The target was bacterial small ribosomal subunit protein uS8, with this sequence: MSMQDPIADMLTRIRNGQAANKAAVTMPSSKLKVAIANVLKEEGFIEDFKVEGDTKPELELTLKYFQGKSCCRKHSACQPPRSAHL

The starting binder was a 126-residue nanobody: QVQLQESGGGLVQPGGSLRLSCAASGFTYGIDLMYWVRQAPEKGLEWVSTIFEKYGLTYYKDSVKGRFTVSRDNAKNTLYLQMNSLKPEDAAQYYCAKMDAGYDSSGHPIIMLTYRGQGTQVTVSS

This is the structural model for those sequences.
């Protein structure tokens, strides 16, 4: 794929991992992706993240689920989202 | 739905400047991140710049750093890209894009929503 939108790629990997009930997803690390991961963690959309490796660092995101389902709440329980027509 | 409309493109000479605007409308679910991508004819999309306004962070593709400045006016819900010292390789269709994260009415997350406008053309020629 010749697309160079790393944000869209990262989001797709997270969505696919959550749809497949994975514990974590990995991707090549970058400063931009780490910044996004930190925001996602602070806002409660992922449980944690880490960067491992020296030469080709990999970013691993630990996915967050509420009672076996995905959860995007910062503190504990998922809040109802706005309508899909927002 | 989120709607994005870019403006401010045009024809400039090498070394010239343009300021692109992107008016955003519609409701967002949660995390709100805006960025610019561009596409030259017969090429793929290329990321240009990102701003995390809430956190005071900006990021740039190396080839544009020092020449482009991304900013956001939250009161007007408008994203800007100030482009200085334009080069022929900067000529492209520029798209405003937005990441949003939230969840649907059933409480399942709608993580990884991205939106992109129709774009505005930047042409650089002598």
């Amino acid at each position: 794929m010749s697309m160079q939108d790393p944000i869209a790629d990262m989001l797709t990997r997270i969505r696919n991992g959550q749809a497949a009930n994975k514990a974590a997803v990995t991707m090549p690390s970058s400063k931009l992706k780490v910044a996004i991961a930190n925001v996602l963690k602070e806002e409660g959309f992922i449980e944690d993240f880490k960067v491992e490796g020296d030469t080709k660092p990999e970013l691993e995101l630990t996915l967050k689920y509420f009672q076996g389902k995905s959860c995007c709440r910062k503190h504990s329980a998922c809040q109802p989202p706005r309508s899909a027509h927002l | 739905q989120v709607q994005l409309q870019e403006s401010g493109g045009g024809l400039v000479q090498p070394g010239g400047s343009l300021r692109l605007s992107c008016a955003a409308s519609g409701f967002t679910y949660g995390i709100d991140l805006m960025y610019w991508v561009r596409q030259a004819p017969e090429k793929g999309l290329e990321w240009v710049s990102t701003i995390f306004e809430k956190y005071g962070l900006t990021y740039y593709k190396d080839s544009v750093k020092g020449r482009f400045t991304v900013s956001r006016d939250n009161a007007k819900n408008t994203l800007y890209l100030q482009m200085n010292s334009l080069k022929p390789e900067d000529a492209a269709q520029y798209y405003c894009a937005k990441m949003d994260a939230g969840y649907d009415s059933s409480g399942h997350p709608i993580i990884m929503l991205t939106y992109r406008g129709q774009g505005t053309q930047v042409t650089v020629s002598s």

The site centred on a hydrophobic, largely helical patch of the target, including I7, L11, L32, I36, V39, L40 and F45, flanked by acidic D5 and E43. Residues are numbered sequentially along each chain, not by an antibody scheme. All structures and mutation effects were computed, not measured. Each variant was made from, and compared with, the best design so far, called the reference.

The first variant combined T50F, M99K and G102K. Binder T50 had rested on target L32 and M99 on L11, while G102 grazed F45. The mutations appeared to impair predicted binding severely, and no reliable pose emerged. Placing charged lysines beside hydrophobic residues may have been costly.

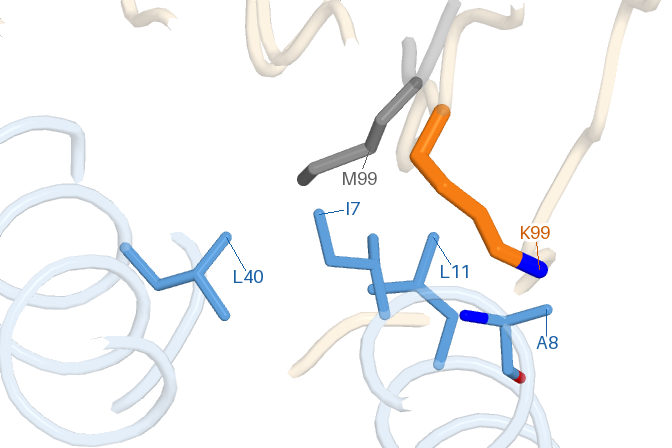
M99K, laid onto the reference pose near target I7, L11 and L40, with the old side chain gray, the new orange and the target's residues blue. Here and below, any dashes link polar atoms that lie close in one sampled model; the discussion ignores those that don't recur across predictions.

Y29F and L113F altered binder residues that touched target L86 and brushed L11, respectively. The change seemed to do nothing for predicted affinity. F29 had no steady contact and F113 still only brushed target L11, suggesting that the tyrosine's contact was dispensable.

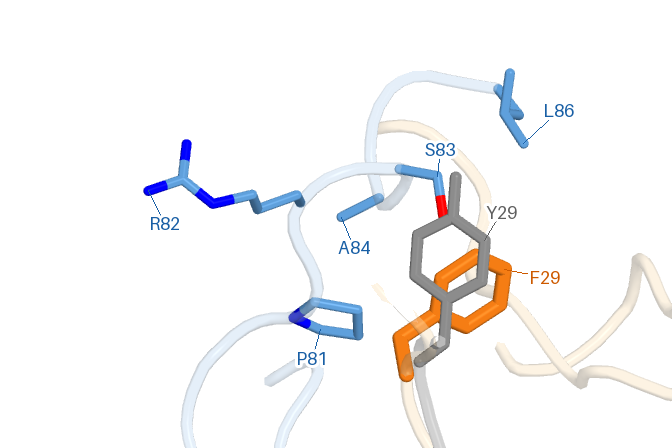
Y29F near target P81, A84 and L86.

Y35L, F52W and Y55L replaced three aromatics. Y35 had hydrogen-bonded to target D5, Y55 to target E43, and F52 had covered target A35, I36 and V39. Modelled engagement likely faded, and the pose became uncertain. Leucine's side chain cannot form either hydrogen bond, though the bulkier tryptophan could also have been responsible.

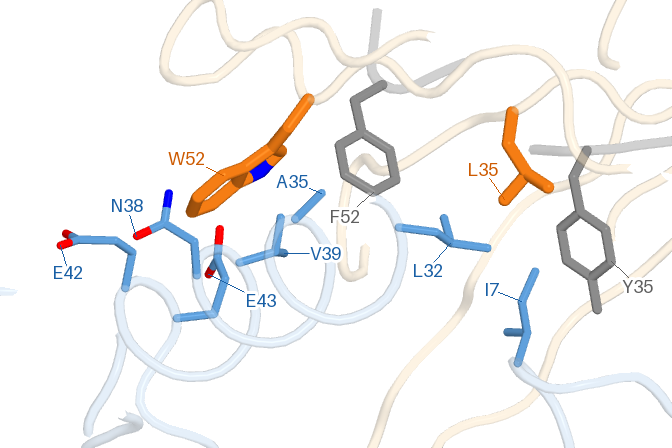
F52W and Y35L with target I7, L32, A35 and V39.

In F27Y, K54R and S105Y, only K54 had held a steady contact, a salt bridge to target E43. The mutations appeared to have no effect on predicted binding. R54 merely grazed target L86, so the bridge was probably not essential here.

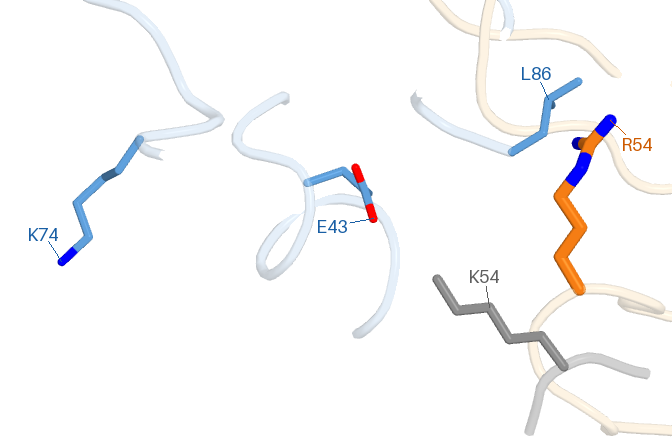
K54R with target E43, K74 and L86.

S105G, S106K and P109S lay in CDR3, the binder's third binding loop, where P109 had skimmed target Q18 and the serines had no stable partner. The change seemed to make no difference to the prediction. Although the pose shifted, none of the new residues settled against the target, which may explain the tolerance.

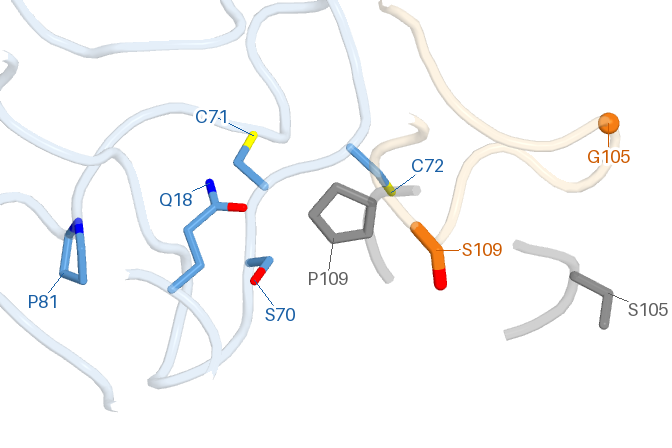
P109S and S105G near target Q18, C71 and P81.

Y59T and L113V shortened side chains that had leaned on target A35 and brushed L11. Predicted engagement likely remained steady. T59 only grazed target L32, but binder L57 picked up the contact with target A35, perhaps compensating. The starting design was still the reference.

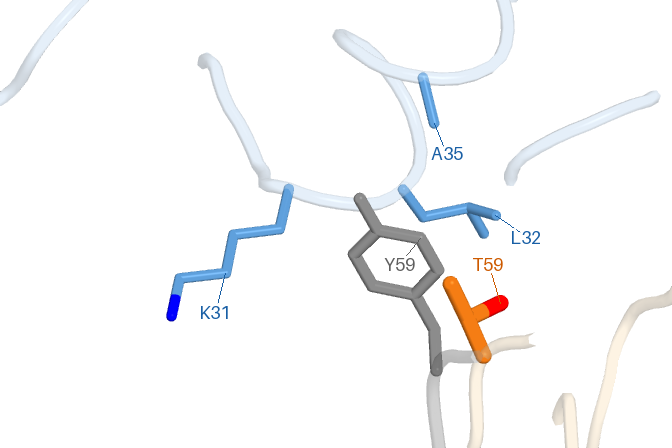
Y59T beside target K31, L32 and A35.

Next came L33I, G102S and L113F. L33 had sat against target I36, while the other two lightly touched target F45 and L11. The mutations appeared to improve predicted binding, and this variant became the reference. The new residues made only glancing contacts, but the pose shifted, bringing binder F52 onto target L32 and binder M99 onto target I7. The gain may have come from this reseating, with no single mutation clearly responsible.

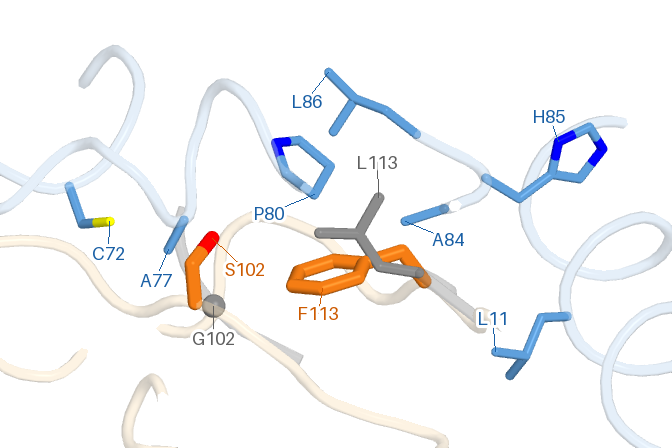
L113F and G102S near target L11, A77 and P80, with the old binder laid onto the new pose.

F52Y and M112L altered two hydrophobic contacts: F52 spanned target L32, A35, I36 and V39, and M112 met target L11, I14 and F45. The change seemed to hurt predicted binding. In a shifted pose, Y52 kept target V39 and hydrogen-bonded to E43, while L112 only skimmed target R15. The new bond apparently did not repay the lost nonpolar contact.

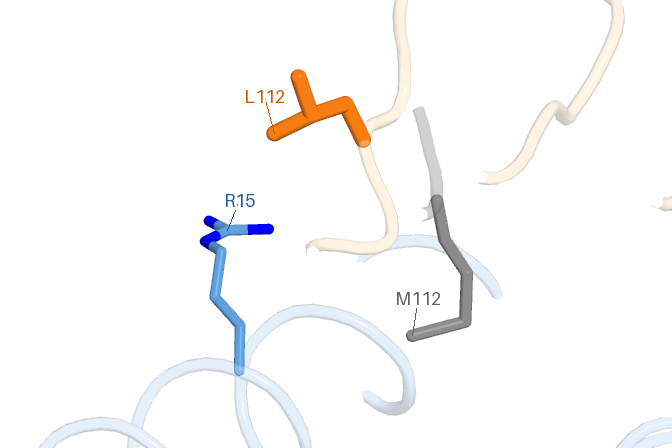
M112L near target R15, with the old binder laid onto the new pose.

M99I, I110V and F113E followed. M99 had contacted target I7 and L11, F113 had brushed L11, and I110 had no steady partner. Modelled engagement likely held level, so the reference stayed. I99 preserved the methionine's contacts, and the pose moved to give binder R116 a salt bridge with target D5. E113 remained marginal, which probably made its charge tolerable.

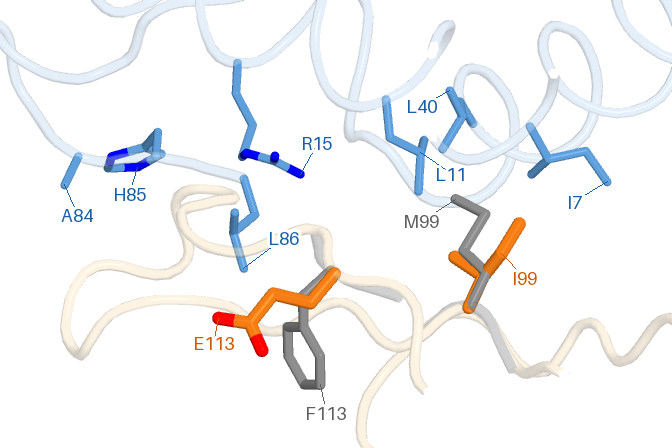
M99I and F113E with target I7, L11 and R15.

F52I and I111S removed the ring lying along the target helix from L32 to V39 and a side chain grazing target F45. They appeared to improve predicted binding and were carried forward. I52 retained only target A35, but the binder moved, setting Y103 against target E43 and F113 against target R15. Smaller side chains may have let CDR3 settle closer.

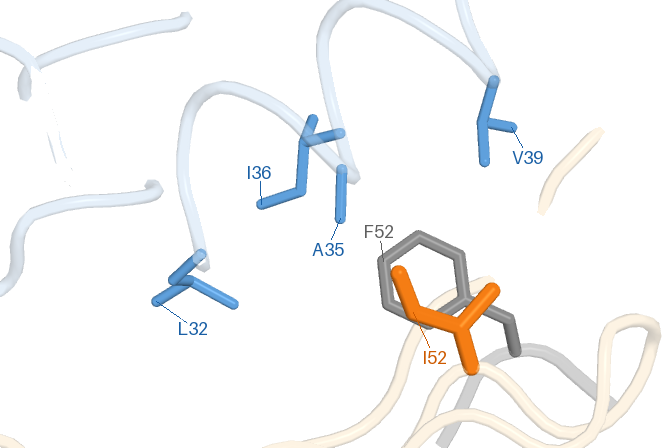
F52I against target L32, A35, I36 and V39.

Y29S, M99I and A101G came together. By now Y29 had no lasting contact, M99 touched target I7, L11 and L40, and A101 met target F45. The change seemed to help predicted affinity, giving a new reference. I99 kept target I7 and L11, G101 just grazed F45, and another shift brought binder I33 onto target V39, E46 onto M3 and P109 onto G44. Since M99I had also appeared in a neutral variant, the benefit probably depended on the other mutations or the changed background.

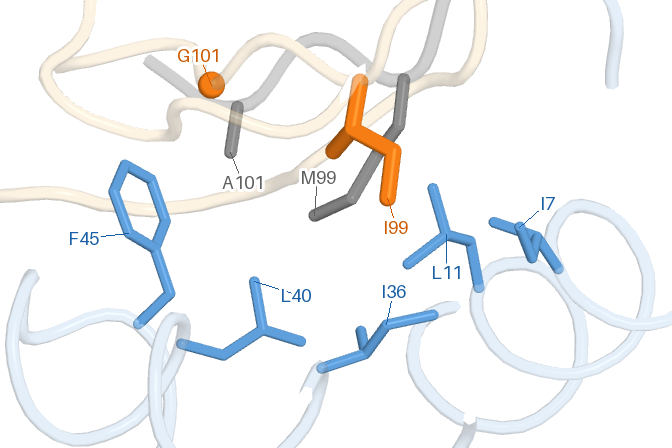
M99I and A101G with target I7, L11, L40 and F45.

I31N, Y59W and Y115Q affected all three binding loops. I31 had nestled among target L40, E43 and F45, Y59 against target K31, L32 and A35, and Y115 against target P81 and A84. Predicted engagement likely faded sharply. N31 hydrogen-bonded to target E43 but left the hydrophobic residues, W59 lost target K31, and Q115 disengaged. The shifted pose also broke binder Y35's bond to target D5. Polar amides were plausibly poor substitutes at these nonpolar contacts.

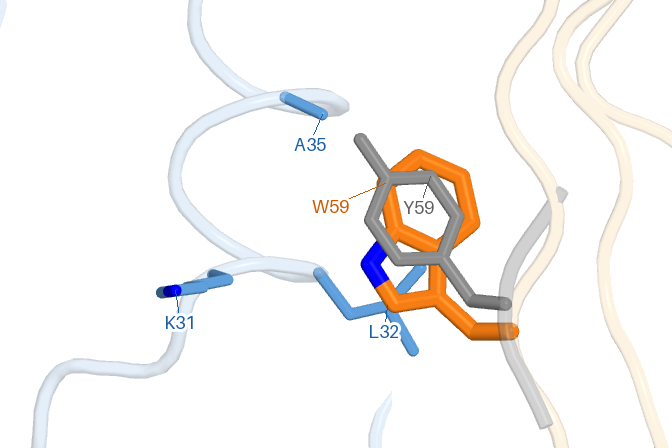
Y59W beside target K31, L32 and A35.

I31L, Y35W and G101N changed that same isoleucine, the tyrosine bonded to target D5, and the glycine near target F45. They appeared to impair predicted binding. L31 and W35 kept their predecessors' partners, and N101 met target F45, so these contacts did not explain the decline. Added bulk may have disturbed CDR3, where Y103, P109 and F113 each lost a partner.

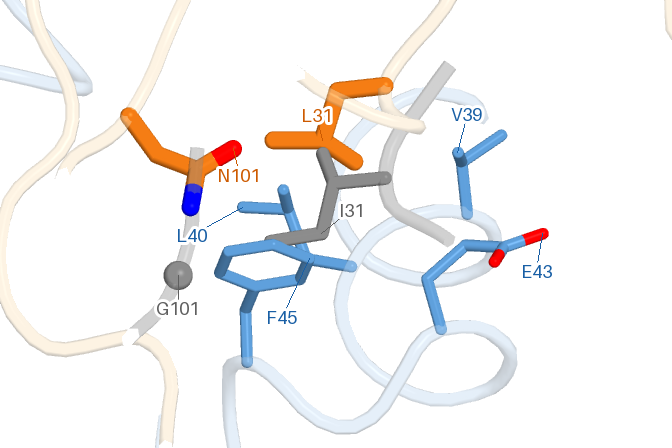
I31L and G101N with target L40, E43 and F45.

S102G, Y103L and F113L trimmed CDR3. S102 had skimmed target F45 and A77, Y103 had rested on F45, and F113 now reached target R15, C78, P80 and L86. The change seemed to hurt predicted binding badly. L103 made no steady contact, and G102 and L113 only faint ones. Losing the rings was a likely cause: position 113 had tolerated several residues while peripheral, but was well engaged in this pose.

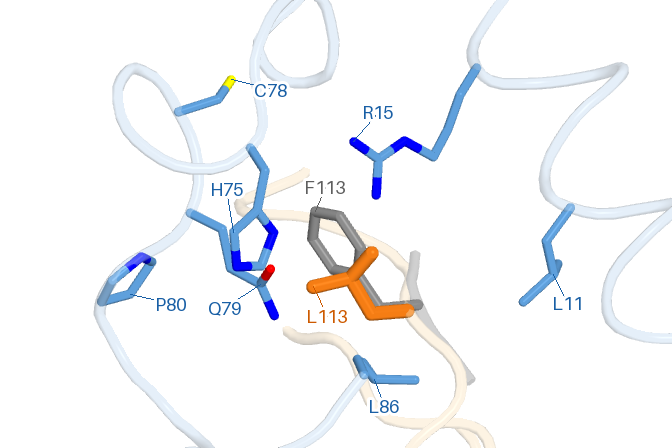
F113L among target R15, C78, P80 and L86.

Y103Q, H108I and M112L replaced residues touching, respectively, target F45, target F66, and the target cluster of L11, I14, L40 and F45. Modelled engagement likely weakened. I108 and L112 kept the same partners, whereas Q103 scarcely reached target F45. The missing ring or a subtly poorer fit of branched leucine could have been responsible.

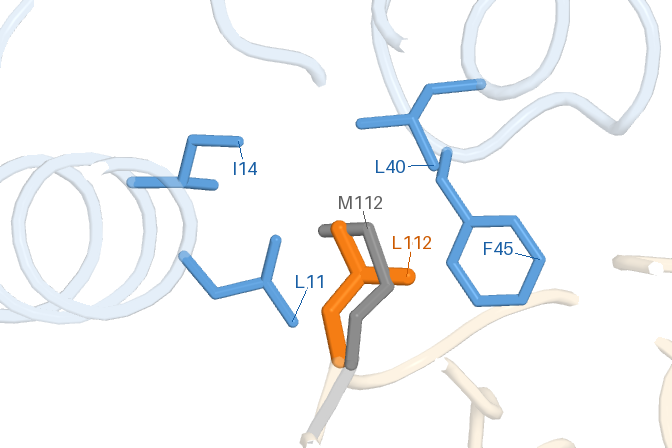
M112L among target L11, I14, L40 and F45.

M112S and T114Q changed the methionine in that cluster and a threonine that touched target A8 and shared a backbone hydrogen bond with target H85. They appeared to impair predicted binding. The pose shifted, S112 kept only a backbone hydrogen bond to target R15, and Q114 lost target H85. Serine was probably too small and polar for the cluster, though either mutation could have contributed.

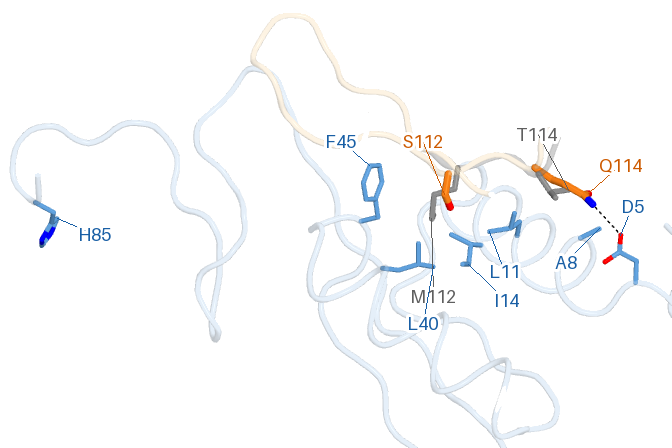
M112S and T114Q with target A8, L11, F45 and H85.

I99M, I110V and F113L altered the isoleucine on target I7 and L11, another making a backbone hydrogen bond to target Q18, and the ring against target R15 and P80. The change seemed to hurt predicted affinity greatly. M99 added target I36, but V110 lost the bond and L113 had no steady contact. This second steep decline involving F113L pointed to the ring's importance in this pose without isolating it.

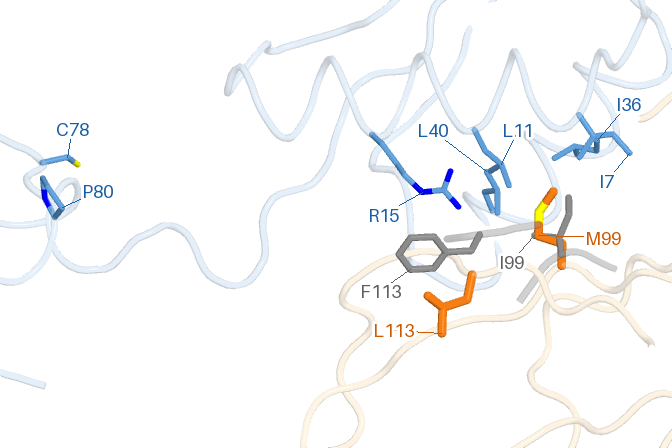
I99M and F113L with target I7, L11, R15 and P80.

G101M, S102W and S111V enlarged three small residues. The first two had grazed target F45, and S111 had touched target C71. Predicted engagement likely fell steeply. M101 reached target E43 and F45, and W102 target C72 and C78, but V111 left C71. As the pose shifted, binder I31 lost target L40 and F45, and F113 lost target R15. The new contacts apparently displaced more useful ones.

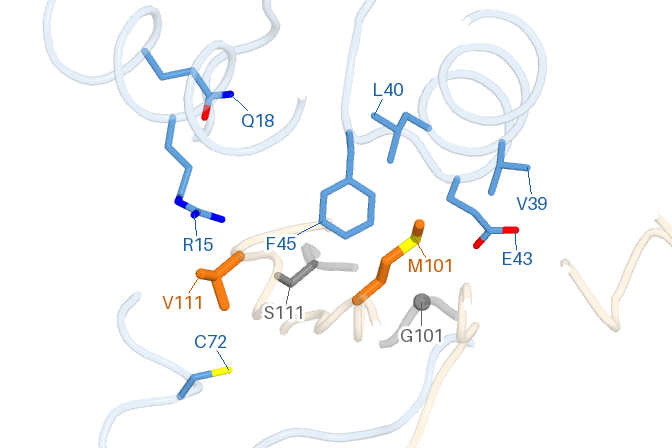
G101M and S111V with target R15, L40, E43 and F45.

The best design overall was therefore the reference established by Y29S, M99I and A101G, which also carried L33I, G102S, L113F, F52I and I111S. It had a confidently modelled interface and was predicted to bind far better than the start.

Its sequence was: QVQLQESGGGLVQPGGSLRLSCAASGFTSGIDIMYWVRQAPEKGLEWVSTIIEKYGLTYYKDSVKGRFTVSRDNAKNTLYLQMNSLKPEDAAQYYCAKIDGSYDSSGHPISMFTYRGQGTQVTVSS

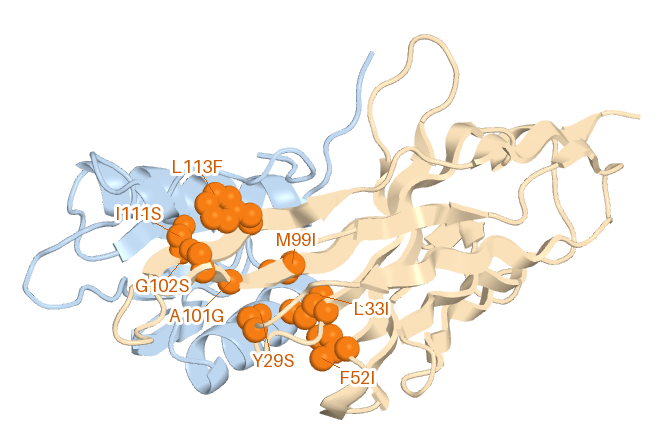
The final complex, with the target pale blue, the binder pale orange and side chains differing from the start as orange spheres.

For this target, the predictions favored nonpolar side chains over the central patch: binder I31 against target L40 and F45, I33 against I36 and V39, I99 against I7 and L11, and a flexible M112 among L11, I14, L40 and F45. Around these they favored binder tyrosines at 35 and 55, hydrogen-bonding to target D5 and E42, and aromatics at 103, 113 and 115, which met target F45, R15 and the C-terminal stretch. Backbone hydrogen bonds at binder 110, 112 and 114 further secured CDR3.

Compact residues at binder 52, 101, 102 and 111 suited the final pose. The predictions argued against bulk at 101 and 102, lysines beside the hydrophobic patch, polar replacements at 31 or 112, and removing the engaged CDR3 rings. Because mutations always came in groups, each preference remained an inference, but overall fit appeared to matter more than adding contacts at any one position.